Substitutions in a minibinder against UPF0122 protein GX044_04745

Target, UPF0122 protein GX044_04745 from Bacillota (possibly one domain of it): MLDQLNRVNLLYDIYGPLLTGRQQEVLRLYFSDNLSLGEIAAEYGISRQAVHDLIRRAVAAMEALESKLGLYSRFQYQQERLMEADQILSRPVLQEEDLARLRQLVRELRLKNEQ

Starting design, a 94-residue minibinder: SSVIRGLRMAQIMILSPDISPSAKEAILRVMDVLASGRPSEEAREEARRIIESGDLSEEQRERLRAMAELRSEAVERGELEAIKESRRKIYDDL

Backbone model:
């Protein structure tokens, strides 16, 4: 759920170093600094459409890397298991079924990491 | 914020040259609901109705659902005015 809204930021953290400097900067200005397309266009001396195309291509480049490498998908798989483990560990008393579930979560994380 | 980043990505989608007019309309209507002053449960339910009935790809639906589910928490954190401002900037770029 939360990963859908944070997807671009996480892709940028993972794959940003593989983008051109211009692509990195435009993504930062747009998604982090919240500049409008018009504001970025004025800064770069290009059209709004050119800014939109630059952003779209940069996002598409990161998505293409993810389709090949799957690093974001692996991160999300791990975060989901860690969040569930954290919820279980926050209980005031752990039952035997809680311990069994924790053991399974650790096993799942280990098996994914060995792939 | 996560909802505001979602709105930014939705702007990229609606400005894509291959978006259908019906998908663009559905996305814009969801943005309007999320930026409204409606009570959170009402806004979430109205956004869901638009998302599920709209002519949208599953990827588009998943992004819009995520924004709708997290709006109430974002509003409780005081983000409604920032959401409205982000929506205004998006419309100004259209």

The site comprised the target's N-terminal helical stretch (L2 to D13, with M1 just before it), the aromatic pair Y30 and F31, the segment from N34 to E39, and helical residues from R48 to V59. In the starting design, binder helix 1 lay across the middle of this surface, helix 4 met target M1, L2 and L5, and helix 5 reached target N34, L37, G38 and R48. All structures and binding outcomes were computed predictions, and none was measured experimentally.

Each variant was made from, and compared with, the reference: the highest-ranked design up to that point, initially the starting design. All substitutions were in the binder.

(1) S2W+R8A ranked far worse than the starting design. In helix 1, S2 had touched target L5 and hydrogen-bonded to N6, while R8 had lain against target Y30, F31 and N34 and bonded to the backbone of Y30 and L35. The variant could not be placed reliably on the target, so its contacts were unknown. Either the bulky tryptophan or the removal of the long arginine side chain could have been responsible, and neither was carried forward.

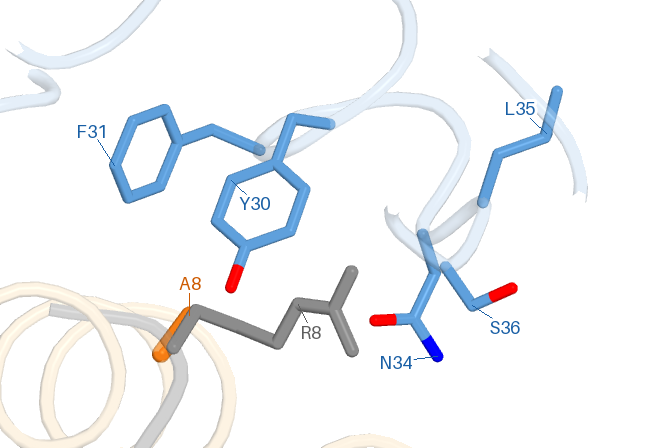
R8A beside target Y30, F31, N34, L35 and S36, with the old side chain gray, the new one orange and target residues blue, as in all close-ups. Each close-up shows one of several predicted models, with close polar atoms joined by dashes; the text goes by what most predictions agree on, which may be fewer bonds.

(2) Q11N left the ranking essentially unchanged. The shorter amide in helix 1 kept the hydrogen bond to target Y30 but gave up the glutamine's packing against Y30 and L37. That packing therefore appeared to contribute little. Q11 stayed in the reference.

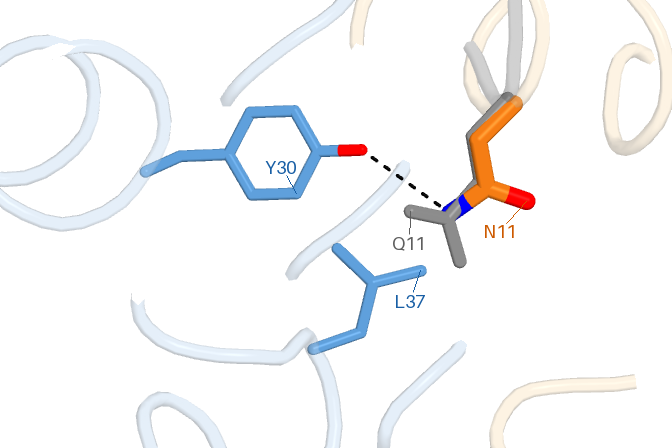
Q11N with target Y30 and L37.

(3) I12F was predicted to strengthen binding and became the reference. The isoleucine in helix 1 had rested against target Y30, I55 and R56, with its backbone hydrogen-bonded to H52. Phenylalanine kept that packing and met H52 through close contact in place of the bond. A broad ring plausibly filled this partly aromatic patch better than a branched side chain. Nearer the start of the helix, binder R5 switched its hydrogen bond from target N6 to N9 and gained contact with Y12, which may also have helped.

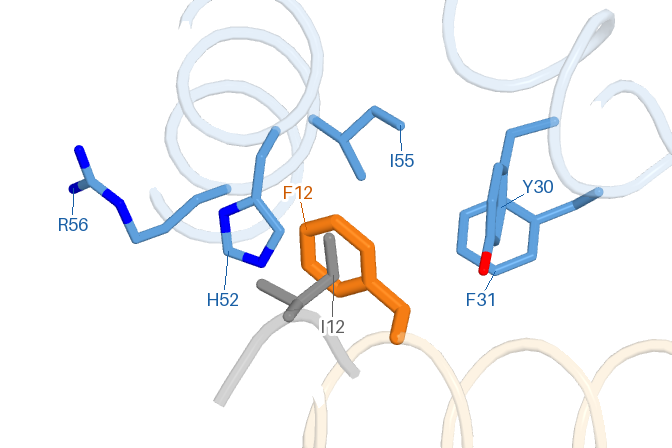
I12F among target Y30, F31, H52, I55 and R56.

(4) M9F also ranked better and was carried forward. In the reference, this helix 1 methionine had touched target L5, V8 and F31. The phenylalanine left L5, kept V8 and F31, and added N9 and Y12. Binder F12 now reached target F31 as well, so aromatic rings from both chains were grouped together. A flat, less flexible side chain probably suited this surface better than methionine.

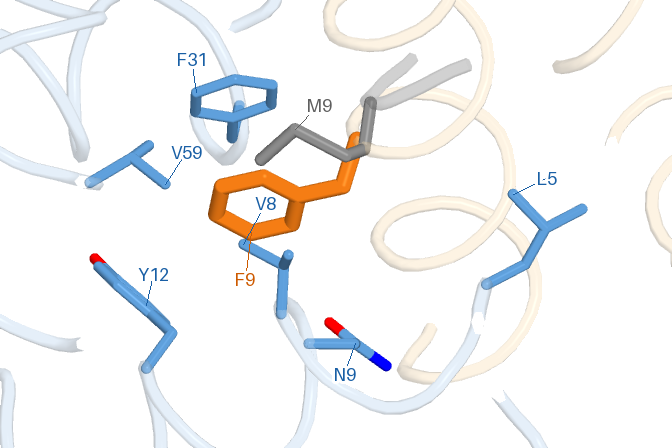
M9F with target L5, V8, N9, Y12, F31 and V59.

(5) With G6M, predicted binding weakened sharply. The glycine in helix 1 had only grazed target L5 and N9, and methionine made firmer contact with L5. However, binder S2 lost its backbone hydrogen bond to target N9, and R5 lost its bond to the N9 backbone and its contact with Y12. New contacts from binder I4 and R8 to target N34 did not compensate. Methionine seemed to fit only at the expense of its neighbors, and it was not kept.

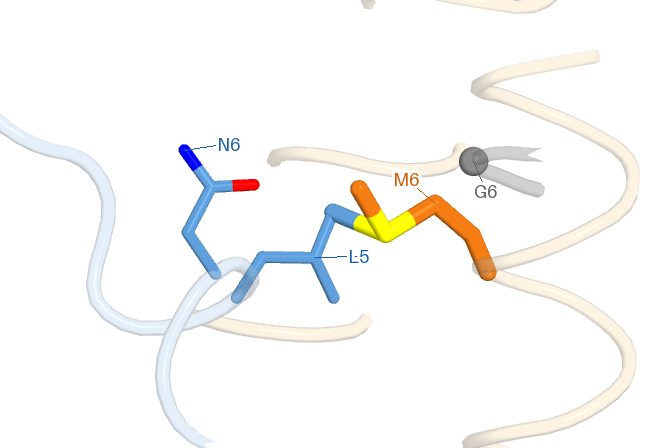
G6M near target L5 and N6, with the old binder superimposed on the new pose.

(6) A10L ranked far below the reference and was discarded. The alanine in helix 1 had sat against target L5, whereas the larger leucine made no consistent contact with the target. Binder S2 and R5 also lost their hydrogen bonds to target N9. The likely explanation was that leucine did not fit the space and disturbed the seating of the helix.

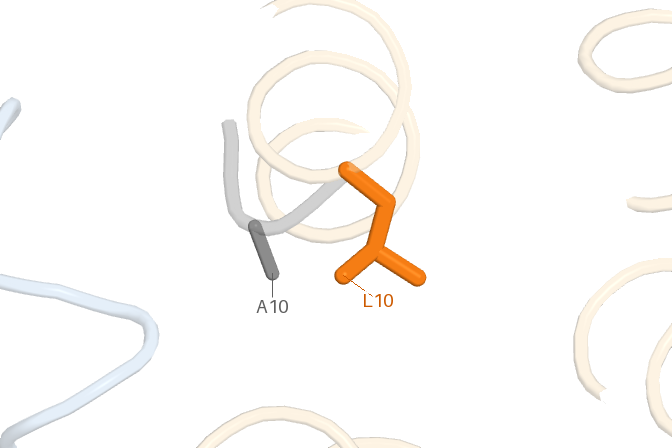
A10L with the old binder superimposed on the new pose and no target residue near enough to be drawn.

(7) R63F+D93F was predicted to weaken binding greatly. R63, in helix 4, had made no lasting contact with the target. D93, in helix 5, had touched target S36 and L37, hydrogen-bonded to the backbone of L37 and G38, and formed a salt bridge with R48. No dependable arrangement of the complex was obtained for the variant. Phenylalanine could not supply the aspartate's polar interactions, which made D93F the more obvious suspect, but the pair did not separate the effects. Both were dropped.

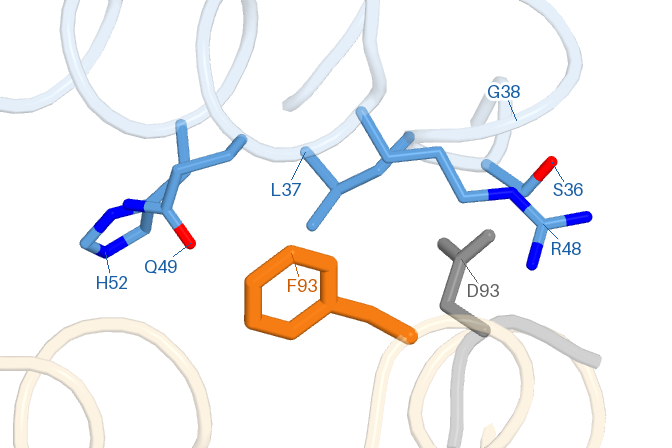
D93F with target S36, L37, G38, R48, Q49 and H52.

(8) D93H alone ranked far worse, and its position on the target was likewise uncertain. Histidine can form hydrogen bonds, but it lacks the compact, negatively charged carboxylate that had both accepted bonds from the backbone of target L37 and G38 and paired with R48. The result suggested that polarity alone was insufficient here, and D93 was retained.

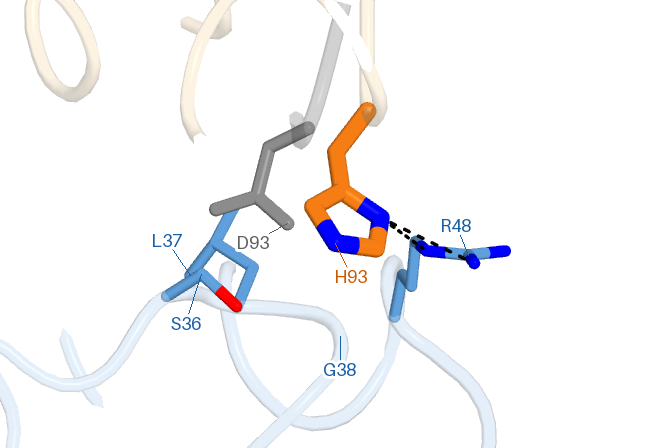
D93H with target S36, L37, G38 and R48.

(9) R5Q caused a large fall in the ranking and was not adopted. The arginine in helix 1 had hydrogen-bonded to target N9, including its backbone, lain along N9, Y12 and F31, and formed a salt bridge with D13. Glutamine kept only hydrogen bonding to N9. The binder also moved on the target, separating binder F9 from target N9 and binder A10 from target L5. Arginine's reach and positive charge both appeared useful in holding this end of the helix.

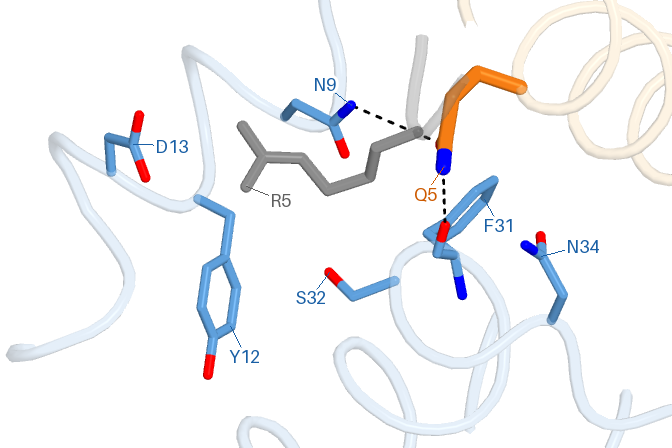
R5Q with target N9, Y12, D13, F31, S32 and N34.

(10) For M13I, predicted binding was much weaker. The methionine in helix 1 had reached target V8, but isoleucine did not maintain contact with the target. The binder settled in a different position, and its S2 and R5 lost their hydrogen bonds to target N9. Although both residues are hydrophobic, isoleucine is shorter and branches next to the backbone, so it may have lacked the necessary reach or shape. The reference kept M13.

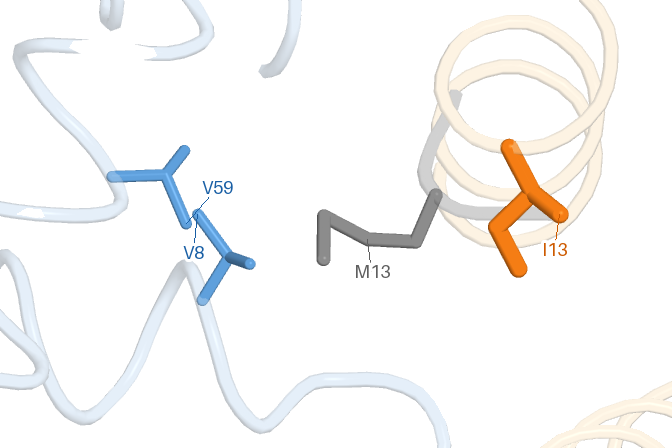
M13I with target V8 and V59.

(11) R63L ranked better and became the new reference. The arginine in helix 4 had not engaged the target consistently, whereas leucine lay against target M1. Replacing a charged side chain with a nonpolar one next to this methionine probably extended the hydrophobic edge of the interface.

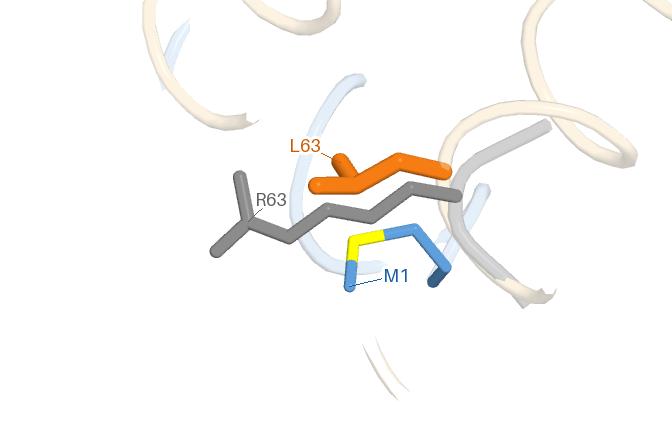
R63L beside target M1, with the old binder superimposed on the new pose.

(12) L63M was predicted to weaken binding, so leucine remained. Methionine kept the contact with target M1 and additionally reached L5. Elsewhere, binder R5 no longer rested against target N9, and binder L15, in the loop after helix 1, lost its contact with target L37 and its backbone hydrogen bond to H52. These more distant losses may have outweighed the local gain.

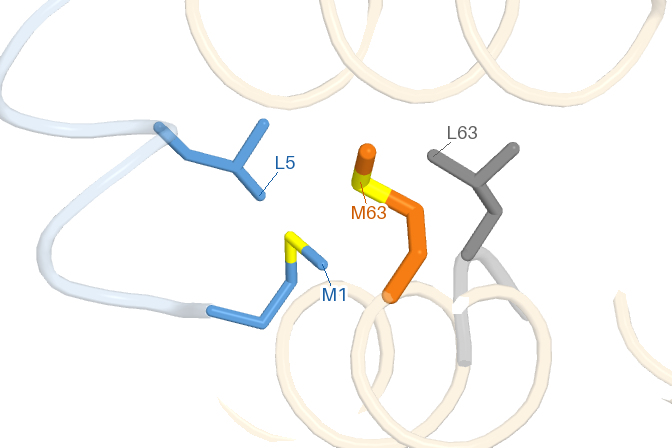
L63M with target M1 and L5.

(13) G6Q+R8Q improved the ranking, and both helix 1 substitutions entered the reference. Where glycine had scarcely reached the target, Q6 lay against target L5, N6 and N9. Q8 kept the arginine's contact with target F31 and its hydrogen bond to N34, but lost the packing against Y30 and the bonds to the backbone of Y30 and L35. Binder Q11 regained a hydrogen bond to target Y30 and binder P17 met target Q49, while binder K89 lost a salt bridge with target E39. An amide at position 6 may have suited the neighboring target asparagines better than methionine had, but neither glutamine was tested alone, so the gain could be assigned only to the pair.

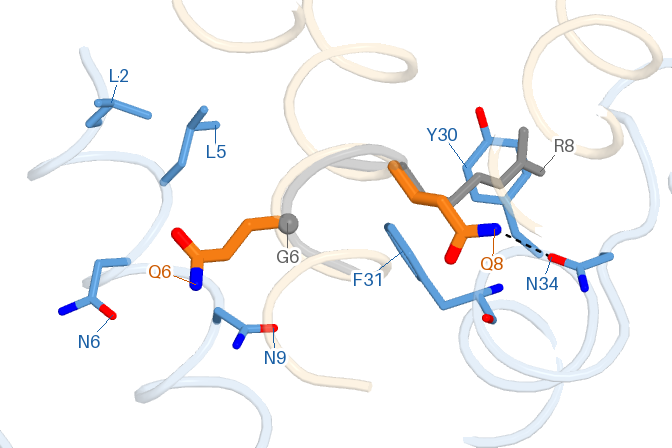
G6Q+R8Q with target L2, L5, N6, N9, Y30, F31 and N34.

(14) D92L ranked about level with the reference, which kept its aspartate. This helix 5 residue had touched and hydrogen-bonded to target S36, and its backbone had bonded to target R48. Leucine retained only the packing against S36, while binder F12 gained contact with target L37. Unlike its neighbor D93, D92 apparently did not need its charge.

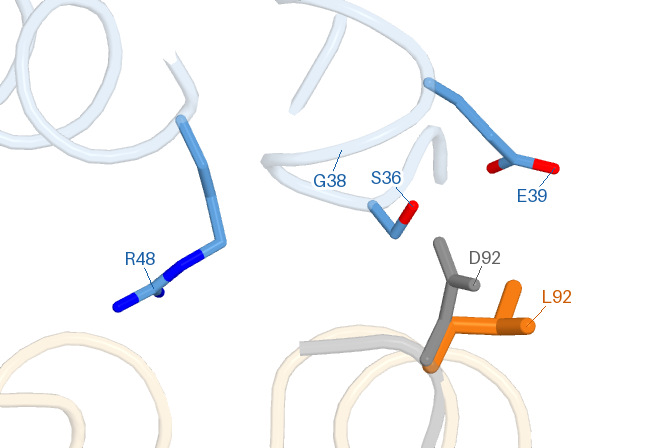
D92L with target S36, G38, E39 and R48.

(15) F9S was predicted to weaken binding severely and was rejected. The ring had covered target V8, N9, Y12 and F31, whereas serine touched only L5. Binder S2 and R5 also lost hydrogen bonds to target N9, and R5 parted from Y12. Together with M9F, this suggested that the patch needed a large nonpolar side chain, with phenylalanine the most favorable of those tried.

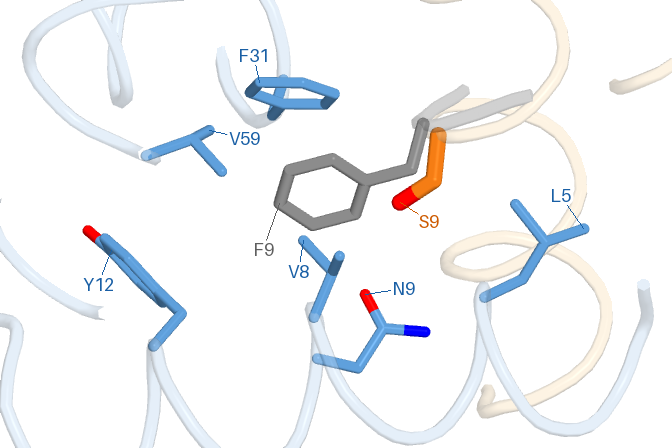
F9S with target L5, V8, N9, Y12, F31 and V59.

(16) L70A ranked far worse, and L70 was kept. The leucine in helix 4 had rested against target L2, while alanine had no sustained contact with the target. The binder was displaced, again losing the hydrogen bonds from its S2 and R5 to target N9. This leucine-to-leucine contact may have helped to fix the orientation of the whole binder.

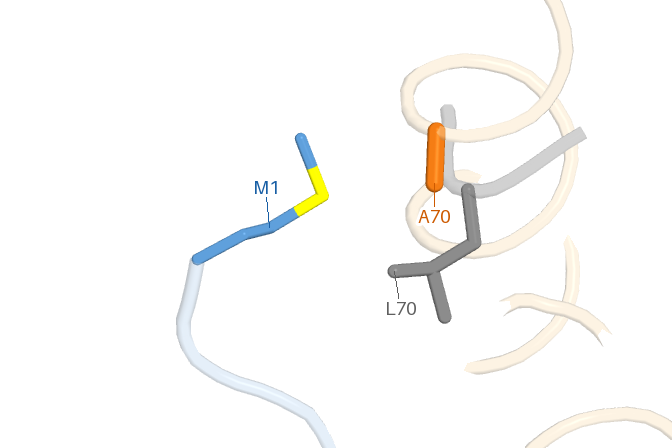
L70A near target M1, with the old binder superimposed on the new pose.

(17) A10E produced a large drop in predicted binding and was not retained. Glutamate still touched target L5, as alanine had, and binder Q6 gained a hydrogen bond to target N6. However, binder S2 lost its bond to target N9, and R5 lost its bond to the N9 backbone and its contact with F31. A charge beside a leucine was probably unfavorable, but since A10L had also ranked far worse, limited space was the simpler shared explanation.

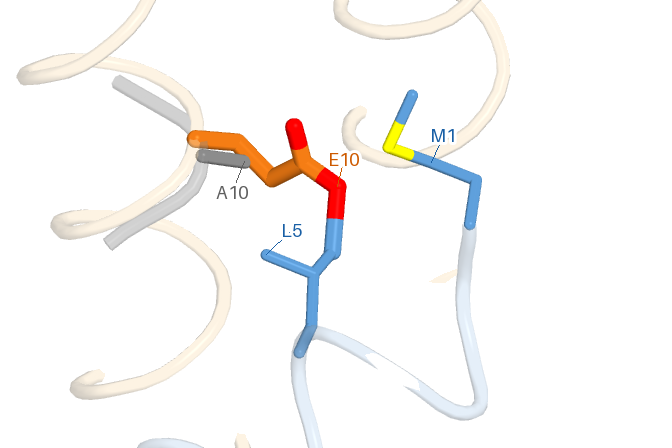
A10E with target M1 and L5.

The best design overall was variant 13, which carried G6Q+R8Q+M9F+I12F+R63L relative to the start. It ranked far better than the starting design, and its interface was predicted with confidence.

Final design: SSVIRQLQFAQFMILSPDISPSAKEAILRVMDVLASGRPSEEAREEARRIIESGDLSEEQRELLRAMAELRSEAVERGELEAIKESRRKIYDDL

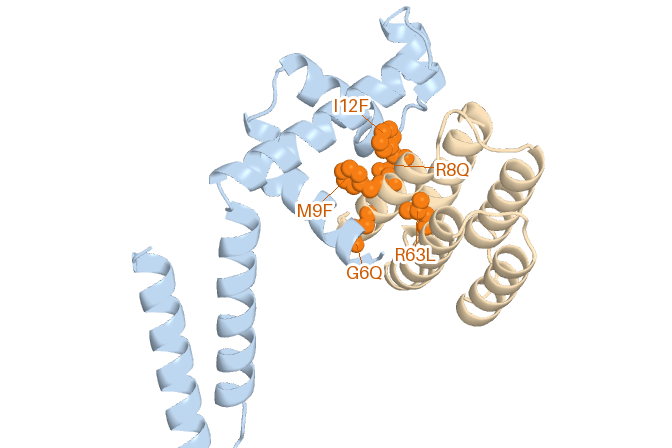
The final complex, with the target pale blue, the binder pale orange and side chains that differ from the start shown as orange spheres.

Against this target, the predictions favored an aromatic center on binder helix 1, with F9 against target V8, N9, Y12 and F31, and F12 against target Y30, H52, I55 and R56. They also favored charged residues on either side: binder R5 at target N9 and D13, and binder D93 at target R48 and the backbone of L37 and G38. Leucines at binder positions 63 and 70 suited target M1 and L2. Alanine was preferred at binder position 10, methionine at 13, and glutamines at 6 and 8 as a pair, while positions 11 and 92 tolerated the substitutions tried.

The changes to avoid, on these predictions, were enlarging binder A10, shrinking F9 or L70, removing the charge of R5 or D93, and placing isoleucine at 13 or methionine at 6 or 63. Many poorly ranked variants lost hydrogen bonds from the start of helix 1 to target N9, so a new local contact was best judged by whether the rest of the interface stayed in place.